# Binding an Acidic Cupin Surface with an Antibody Fv

The target was a cupin domain-containing protein from Bacillaceae; the sequence used may be a single domain of it. Cupins are named for their small, barrel-shaped fold built from beta strands.

Target sequence: MEIKNISDFTNDNKVLKKVVYRTDYSTTVLVKLAPGGEVAEHNHPKHDIFVQVVGGEVKFVVNGEEHELSKDHLLRLEGHEKVSLQNNTEADATVYIILSKQ

The binder was an antibody Fv, a heavy and a light variable domain, numbered sequentially along each chain.

Starting design: VH: EVQLVESGGGLVQPGGSLRLSCAASGFTFSDYRMHWVRQAPGKGLEWVASIYSGTGSIYYADSVKGRFTISADTSKNTAYLQMNSLRAEDTAVYYCARPSGPRKLLTGFAYWGQGTLVTVSS VL: DIQMTQSPSSLSASVGDRVTITCRASQSIFSYLAWYQQKPGKAPKLLIYSANKLQSGVPSRFSGSRSGTDFTLTISSLQPEDFATYYCQQLYYGSTLTVTFGQGTKVEIK

Structures and outcomes alike were computed, not measured: the effects described here are likely, but no experiment has confirmed them.

In the modelled starting complex, the heavy chain sat over a target loop running from Asn88 to Glu90. Heavy Arg33 (CDR-H1) formed a salt bridge with target Glu90, and heavy Tyr52 (CDR-H2) packed against the same residue. In CDR-H3, heavy Arg103 and Leu105 made backbone hydrogen bonds to Glu90 and Asn88, while heavy Lys104 reached Glu57 on a strand. The light chain covered neighbouring strands: Phe30 lay on Val61, Ser31 and Arg66 both engaged Glu66, Tyr32 met Lys59, Gln86 and Asn88, and Tyr92 bonded to Glu38.

## Heavy Leu105Val with light Gly94Ser

The first candidate joined heavy Leu105Val, in CDR-H3, to light Gly94Ser, in CDR-L3. It was a poorer predicted binder than the starting design, which remained the best design so far. Leu105 had packed against target Pro35, Asn88, Thr89 and Glu90; Gly94 had made only slight contact with the target. The model could not place either new residue reliably. Valine's smaller side chain may have filled the Leu105 site less well, but the pair was not separated.

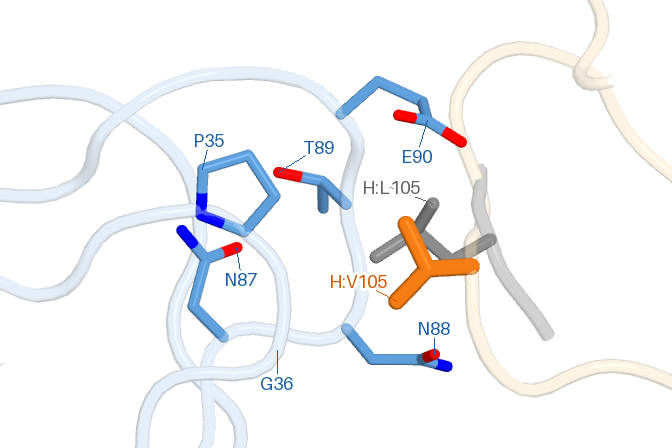
Heavy Leu105Val, old side chain gray and new one orange, with target residues including Pro35, Asn88, Thr89 and Glu90 in blue. Only one of the repeated predictions is pictured each time, with dashes for its possible hydrogen bonds; the text counts only contacts that most of the models share.

## Light Tyr32Thr

This candidate made one replacement in CDR-L1, light Tyr32Thr. It scored level with the best design so far and was not carried forward. Tyr32 had hydrogen-bonded to target Lys59 and Asn88 and packed over Lys59, Gln86 and Asn88. Thr32, much smaller, held no lasting contact, and the backbone hydrogen bond from light Ser95 to target Lys14 also disappeared. The contacts do not explain why so much could be lost at no predicted cost.

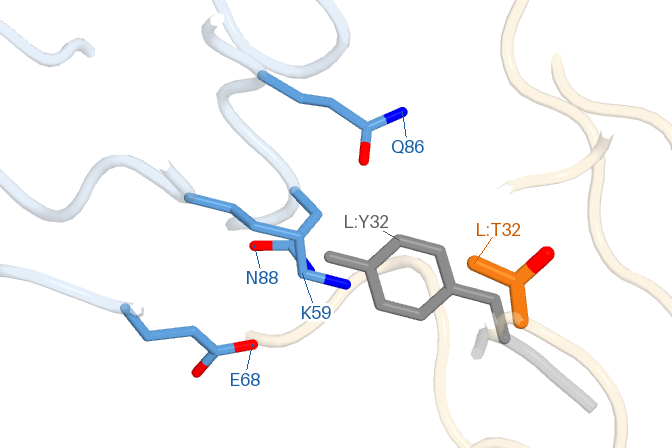
Light Tyr32Thr near target Lys59, Glu68, Gln86 and Asn88.

## Heavy Leu105Met

Here heavy Leu105Met stood alone. The candidate ranked worse than the best design so far, which stayed in place. Yet Met105 kept Leu105's packing on target Pro35, Asn88, Thr89 and Glu90, and its backbone hydrogen bond with Asn88. Elsewhere, light Tyr92 gained packing on Gln86 while light Tyr93 lost its packing on Gly36. The contact list does not account for the drop; methionine's longer, unbranched side chain may simply have fitted less well.

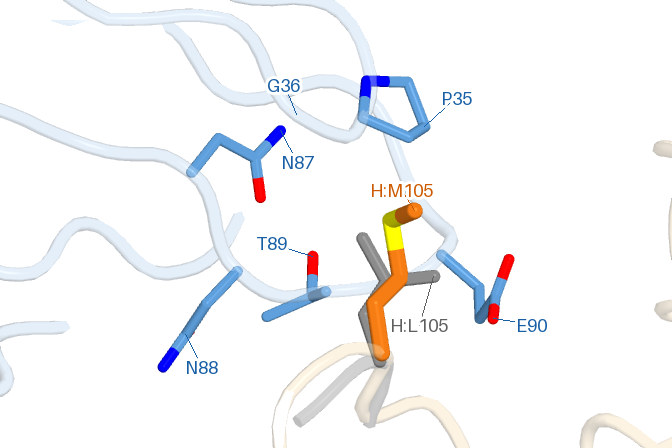
Heavy Leu105Met beside target residues including Pro35, Asn88, Thr89 and Glu90.

## Heavy Tyr52Ala

Heavy Tyr52Ala cut a large aromatic side chain in CDR-H2 down to a single methyl group. It was predicted to weaken binding greatly, so the best design so far did not change. Tyr52 had packed against target Glu90, whereas Ala52 could not be positioned with confidence. The likely reason is lost bulk: alanine is too small to replace tyrosine's broad surface.

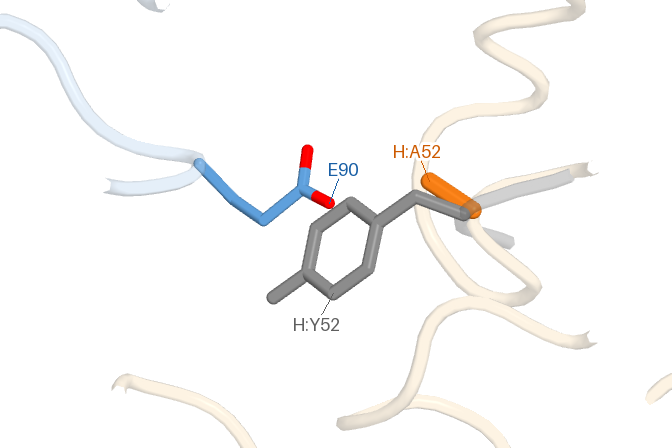
Heavy Tyr52Ala, the variant laid onto the earlier design's pose, with target Glu90.

## Heavy Arg103Ile with heavy Leu105Phe

Two CDR-H3 replacements, heavy Arg103Ile and heavy Leu105Phe, entered together. This candidate scored far below the best design so far and was set aside. Arg103 had made a backbone-to-backbone hydrogen bond with target Glu90, and Leu105 had both packed on the loop and bonded to Asn88. Neither new residue had a trustworthy position. Phenylalanine's bulky ring may have been too large for leucine's place, though the isoleucine could equally have contributed.

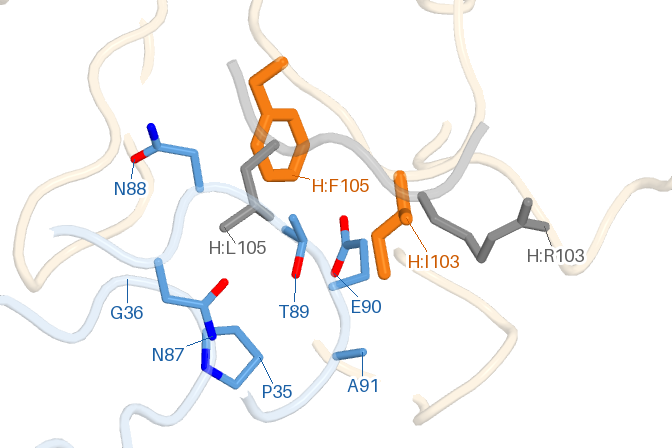
Heavy Arg103Ile and Leu105Phe, laid onto the earlier design's pose, near target residues including Pro35, Asn88, Thr89 and Glu90.

## Heavy Ser100Asn

Heavy Ser100Asn exchanged one polar side chain for a larger one in CDR-H3. It was a better predicted binder and became the best design so far. Neither Ser100 nor Asn100 held a steady contact with the target, so the contacts offer no explanation. An effect within the binder itself is possible, but nothing here shows one.

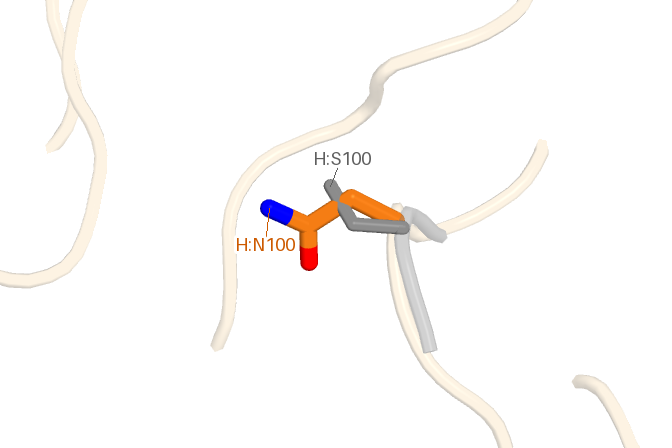
Heavy Ser100Asn, with no target residue close enough to be drawn.

## Heavy Arg33Tyr with light Phe30Val

Now built on the Asn100 design, the next candidate paired heavy Arg33Tyr, in CDR-H1, with light Phe30Val, in CDR-L1. It ranked far worse than the best design so far, which was kept. Arg33 had formed a salt bridge with target Glu90, and Phe30 had packed on Val61 and Gln86. The model settled on no dependable placement for Tyr33 or Val30. Tyrosine has no positive charge to offer Glu90, and that may have mattered, but valine's smaller size could also have cost something.

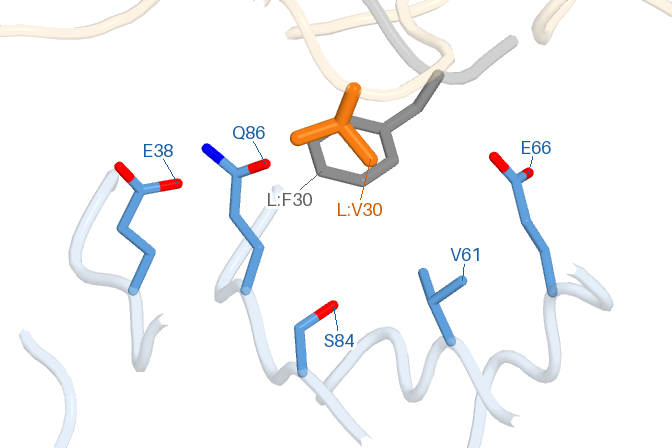
Light Phe30Val near target residues including Val61, Glu66 and Gln86.

## Heavy Tyr52Phe with heavy Leu105Gln

This candidate combined heavy Tyr52Phe with heavy Leu105Gln. Predicted binding was much weaker, and the best design so far stood. Tyr52 had packed on target Glu90, and Leu105 on Pro35, Asn88, Thr89 and Glu90; the positions of both substitutes were uncertain. Phenylalanine keeps the aromatic ring but loses the hydroxyl, while glutamine puts a polar group where a greasy one had been. Either change could have been responsible.

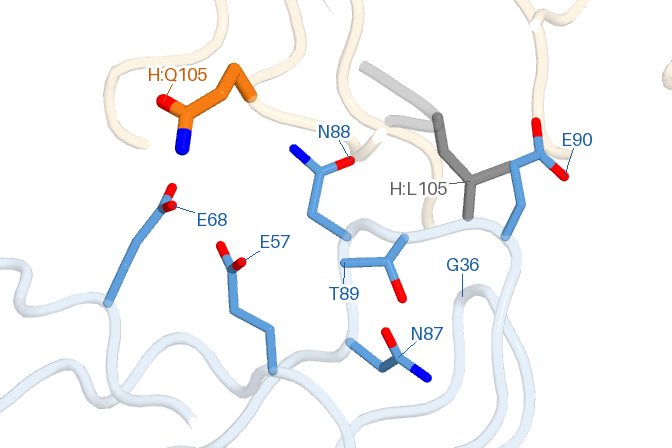
Heavy Leu105Gln, laid onto the earlier design's pose, near target residues including Asn88, Thr89 and Glu90.

## Heavy Tyr52Asn

Heavy Tyr52Asn was tried by itself. It scored far below the best design so far and was not adopted. The packing of Tyr52 on target Glu90 had no reliable counterpart, because Asn52 could not be placed with confidence. Asparagine is polar but small and has no ring, so it probably could not cover Glu90 as tyrosine had.

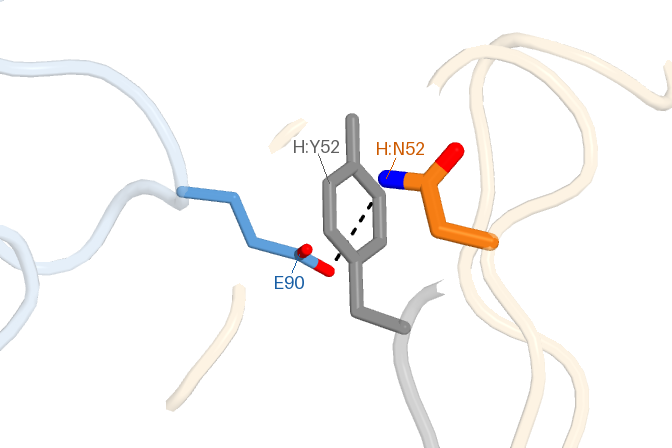
Heavy Tyr52Asn near target Glu90.

## Heavy Tyr52Lys with heavy Leu105Pro

Heavy Tyr52Lys and heavy Leu105Pro were introduced together. The candidate was a far poorer predicted binder, leaving the best design so far unchanged. On charge alone, lysine might seem a good partner for target Glu90, but neither it nor Pro105 took up a well-defined position. Proline's rigid ring may have disturbed the backbone that let Leu105 bond to Asn88; the pairing leaves the blame unassigned.

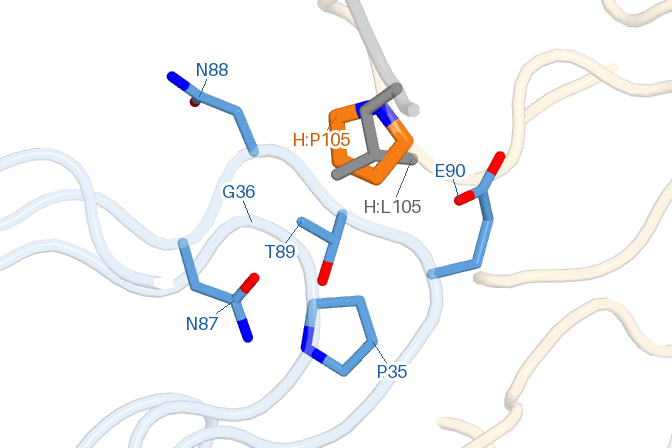
Heavy Leu105Pro near target residues including Pro35, Asn88, Thr89 and Glu90.

## Heavy Leu106Ile with light Ser95Thr

This candidate brought in heavy Leu106Ile, in CDR-H3, and light Ser95Thr, in CDR-L3. It ranked about equal to the best design so far and was not carried forward. Ile106 retained the backbone hydrogen bond and packing that Leu106 had made with target Asn88, and Thr95, like Ser95, only grazed Lys14. Both replacements were chemically conservative, which fits the unchanged result.

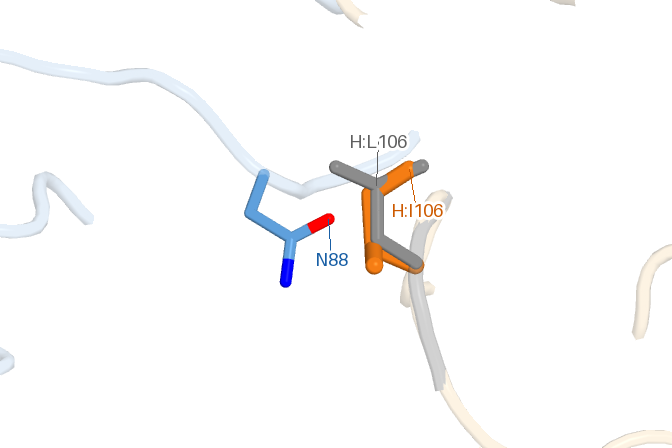
Heavy Leu106Ile near target Asn88.

## Light Ser31Glu

Light Ser31Glu placed a negative charge in CDR-L1. It was predicted to weaken binding, and the best design so far remained. Ser31 had hydrogen-bonded to target Glu66 through both its backbone and its side chain. Glu31 instead bonded to Gln86 and lay near Glu38, a like charge. Light Phe30 lost its packing on Val61, and light Tyr32 lost contacts with Lys59 and Gln86. Repulsion between acidic groups is a reasonable explanation.

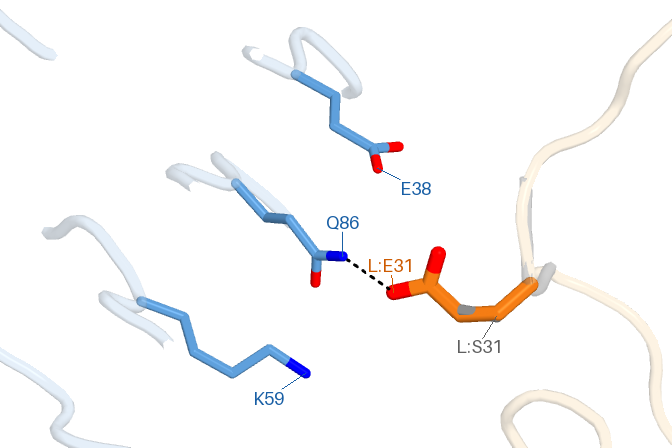
Light Ser31Glu, the old binder laid onto the new pose, with target Glu38, Lys59 and Gln86.

## Heavy Lys104Gly with light Tyr32Met

Heavy Lys104Gly and light Tyr32Met formed the next pair. This candidate ranked far worse than the best design so far, which was retained. Lys104 had made salt bridges with target Glu57 and Glu68; Tyr32 had bonded to Lys59 and Gln86 and packed on Lys59 and Asn88. Neither substitute was confidently positioned. Glycine has no charged side chain to answer the two glutamates, a likely part of the loss, though methionine's share is unknown.

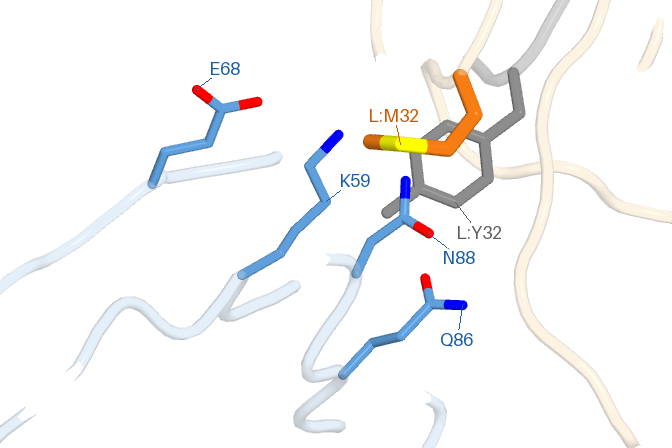
Light Tyr32Met near target Lys59, Glu68, Gln86 and Asn88.

## Heavy Leu106Gln with light Gly94Lys

Heavy Leu106Gln and light Gly94Lys came next. Together they scored above the best design so far and replaced it. Gln106 kept the backbone hydrogen bond and packing on target Asn88, where its polar side chain may suit a polar neighbour. Lys94 held no steady contact, and light Tyr92 gained a hydrogen bond to Glu38. The gain cannot be credited to either replacement alone.

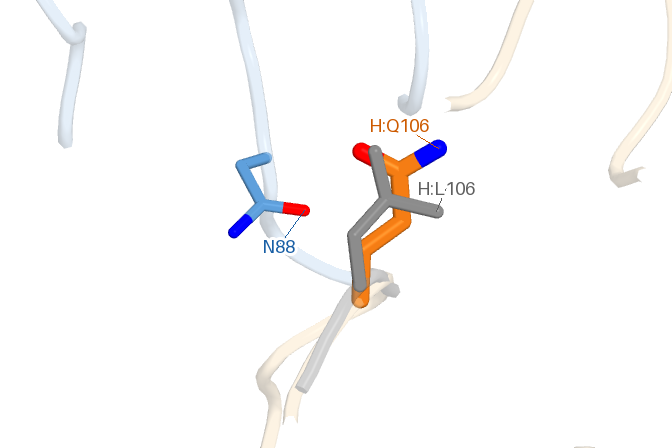
Heavy Leu106Gln near target Asn88.

## Heavy Pro99Asn with light Tyr93Leu

This candidate added heavy Pro99Asn, in CDR-H3, and light Tyr93Leu, in CDR-L3. It was predicted to strengthen binding and became the best design so far. Residue 99 lacked steady target contact before and after. Tyr93 had bonded to target Lys14 and packed on Gly36; Leu93 packed on Asn88 instead, while light Tyr32 gained packing on Gln86. These exchanges do not clearly explain the gain, nor which replacement produced it.

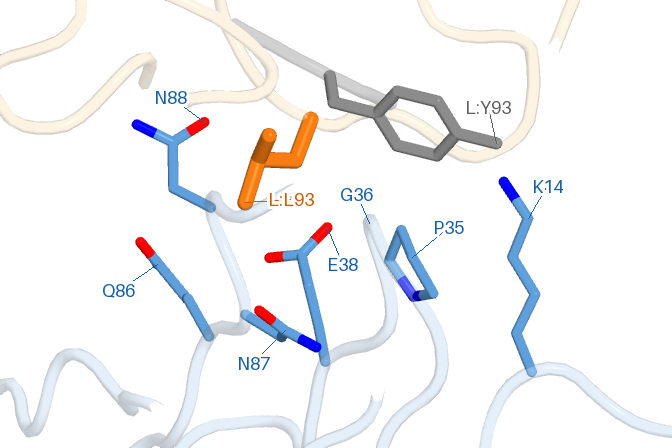
Light Tyr93Leu near target residues including Lys14, Gly36, Gln86 and Asn88.

## The final design

The overall best was this last candidate, carrying heavy Pro99Asn, Ser100Asn and Leu106Gln with light Tyr93Leu and Gly94Lys. It ranked far better than the starting design, with moderate confidence in its predicted interface.

Final design: VH: EVQLVESGGGLVQPGGSLRLSCAASGFTFSDYRMHWVRQAPGKGLEWVASIYSGTGSIYYADSVKGRFTISADTSKNTAYLQMNSLRAEDTAVYYCARNNGPRKLQTGFAYWGQGTLVTVSS VL: DIQMTQSPSSLSASVGDRVTITCRASQSIFSYLAWYQQKPGKAPKLLIYSANKLQSGVPSRFSGSRSGTDFTLTISSLQPEDFATYYCQQLYLKSTLTVTFGQGTKVEIK

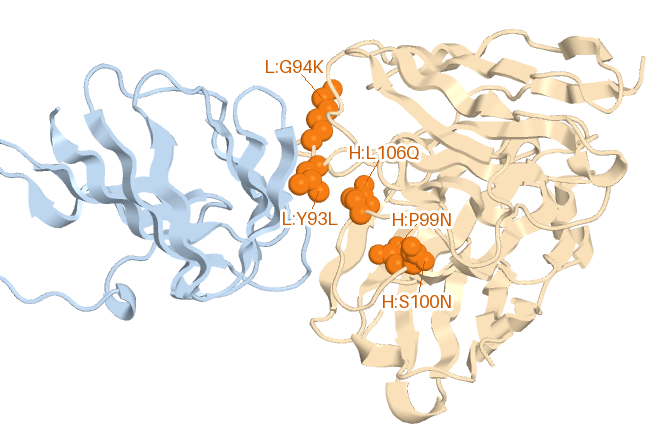
The whole final complex, target pale blue and binder pale orange, with the side chains that differ from the start as orange spheres.

## What this target wants from a binder

The predictions favor a heavy chain that grips the Asn88 to Glu90 loop. Heavy position 52 wants tyrosine: alanine and asparagine each failed badly alone, and phenylalanine and lysine did so in pairs. Heavy position 105 wants leucine. Methionine was poorer alone, and valine, phenylalanine, glutamine and proline all appeared in poorer pairs.

The target's glutamates favor positive or neutral partners. Heavy Arg33 and Lys104 supply positive charge to Glu90 and to Glu57 and Glu68; losing either coincided with a large predicted drop, though always alongside another replacement. Light Arg66 pairs with Glu66 but was never tested. At light position 31, small, neutral serine is favored over glutamate, so added negative charge is best avoided there.

Other sites look more forgiving. Heavy 106 kept its backbone bond to Asn88 with leucine, isoleucine or glutamine, and glutamine came with a gain. Light Tyr32 could become threonine at no predicted cost, but methionine there remains unresolved. Light Phe30 is best left alone, since valine was tried only in a failing pair. Asparagine at heavy 100 is favored on its own evidence; heavy Asn99, light Leu93 and light Lys94 are favored only as parts of successful pairs.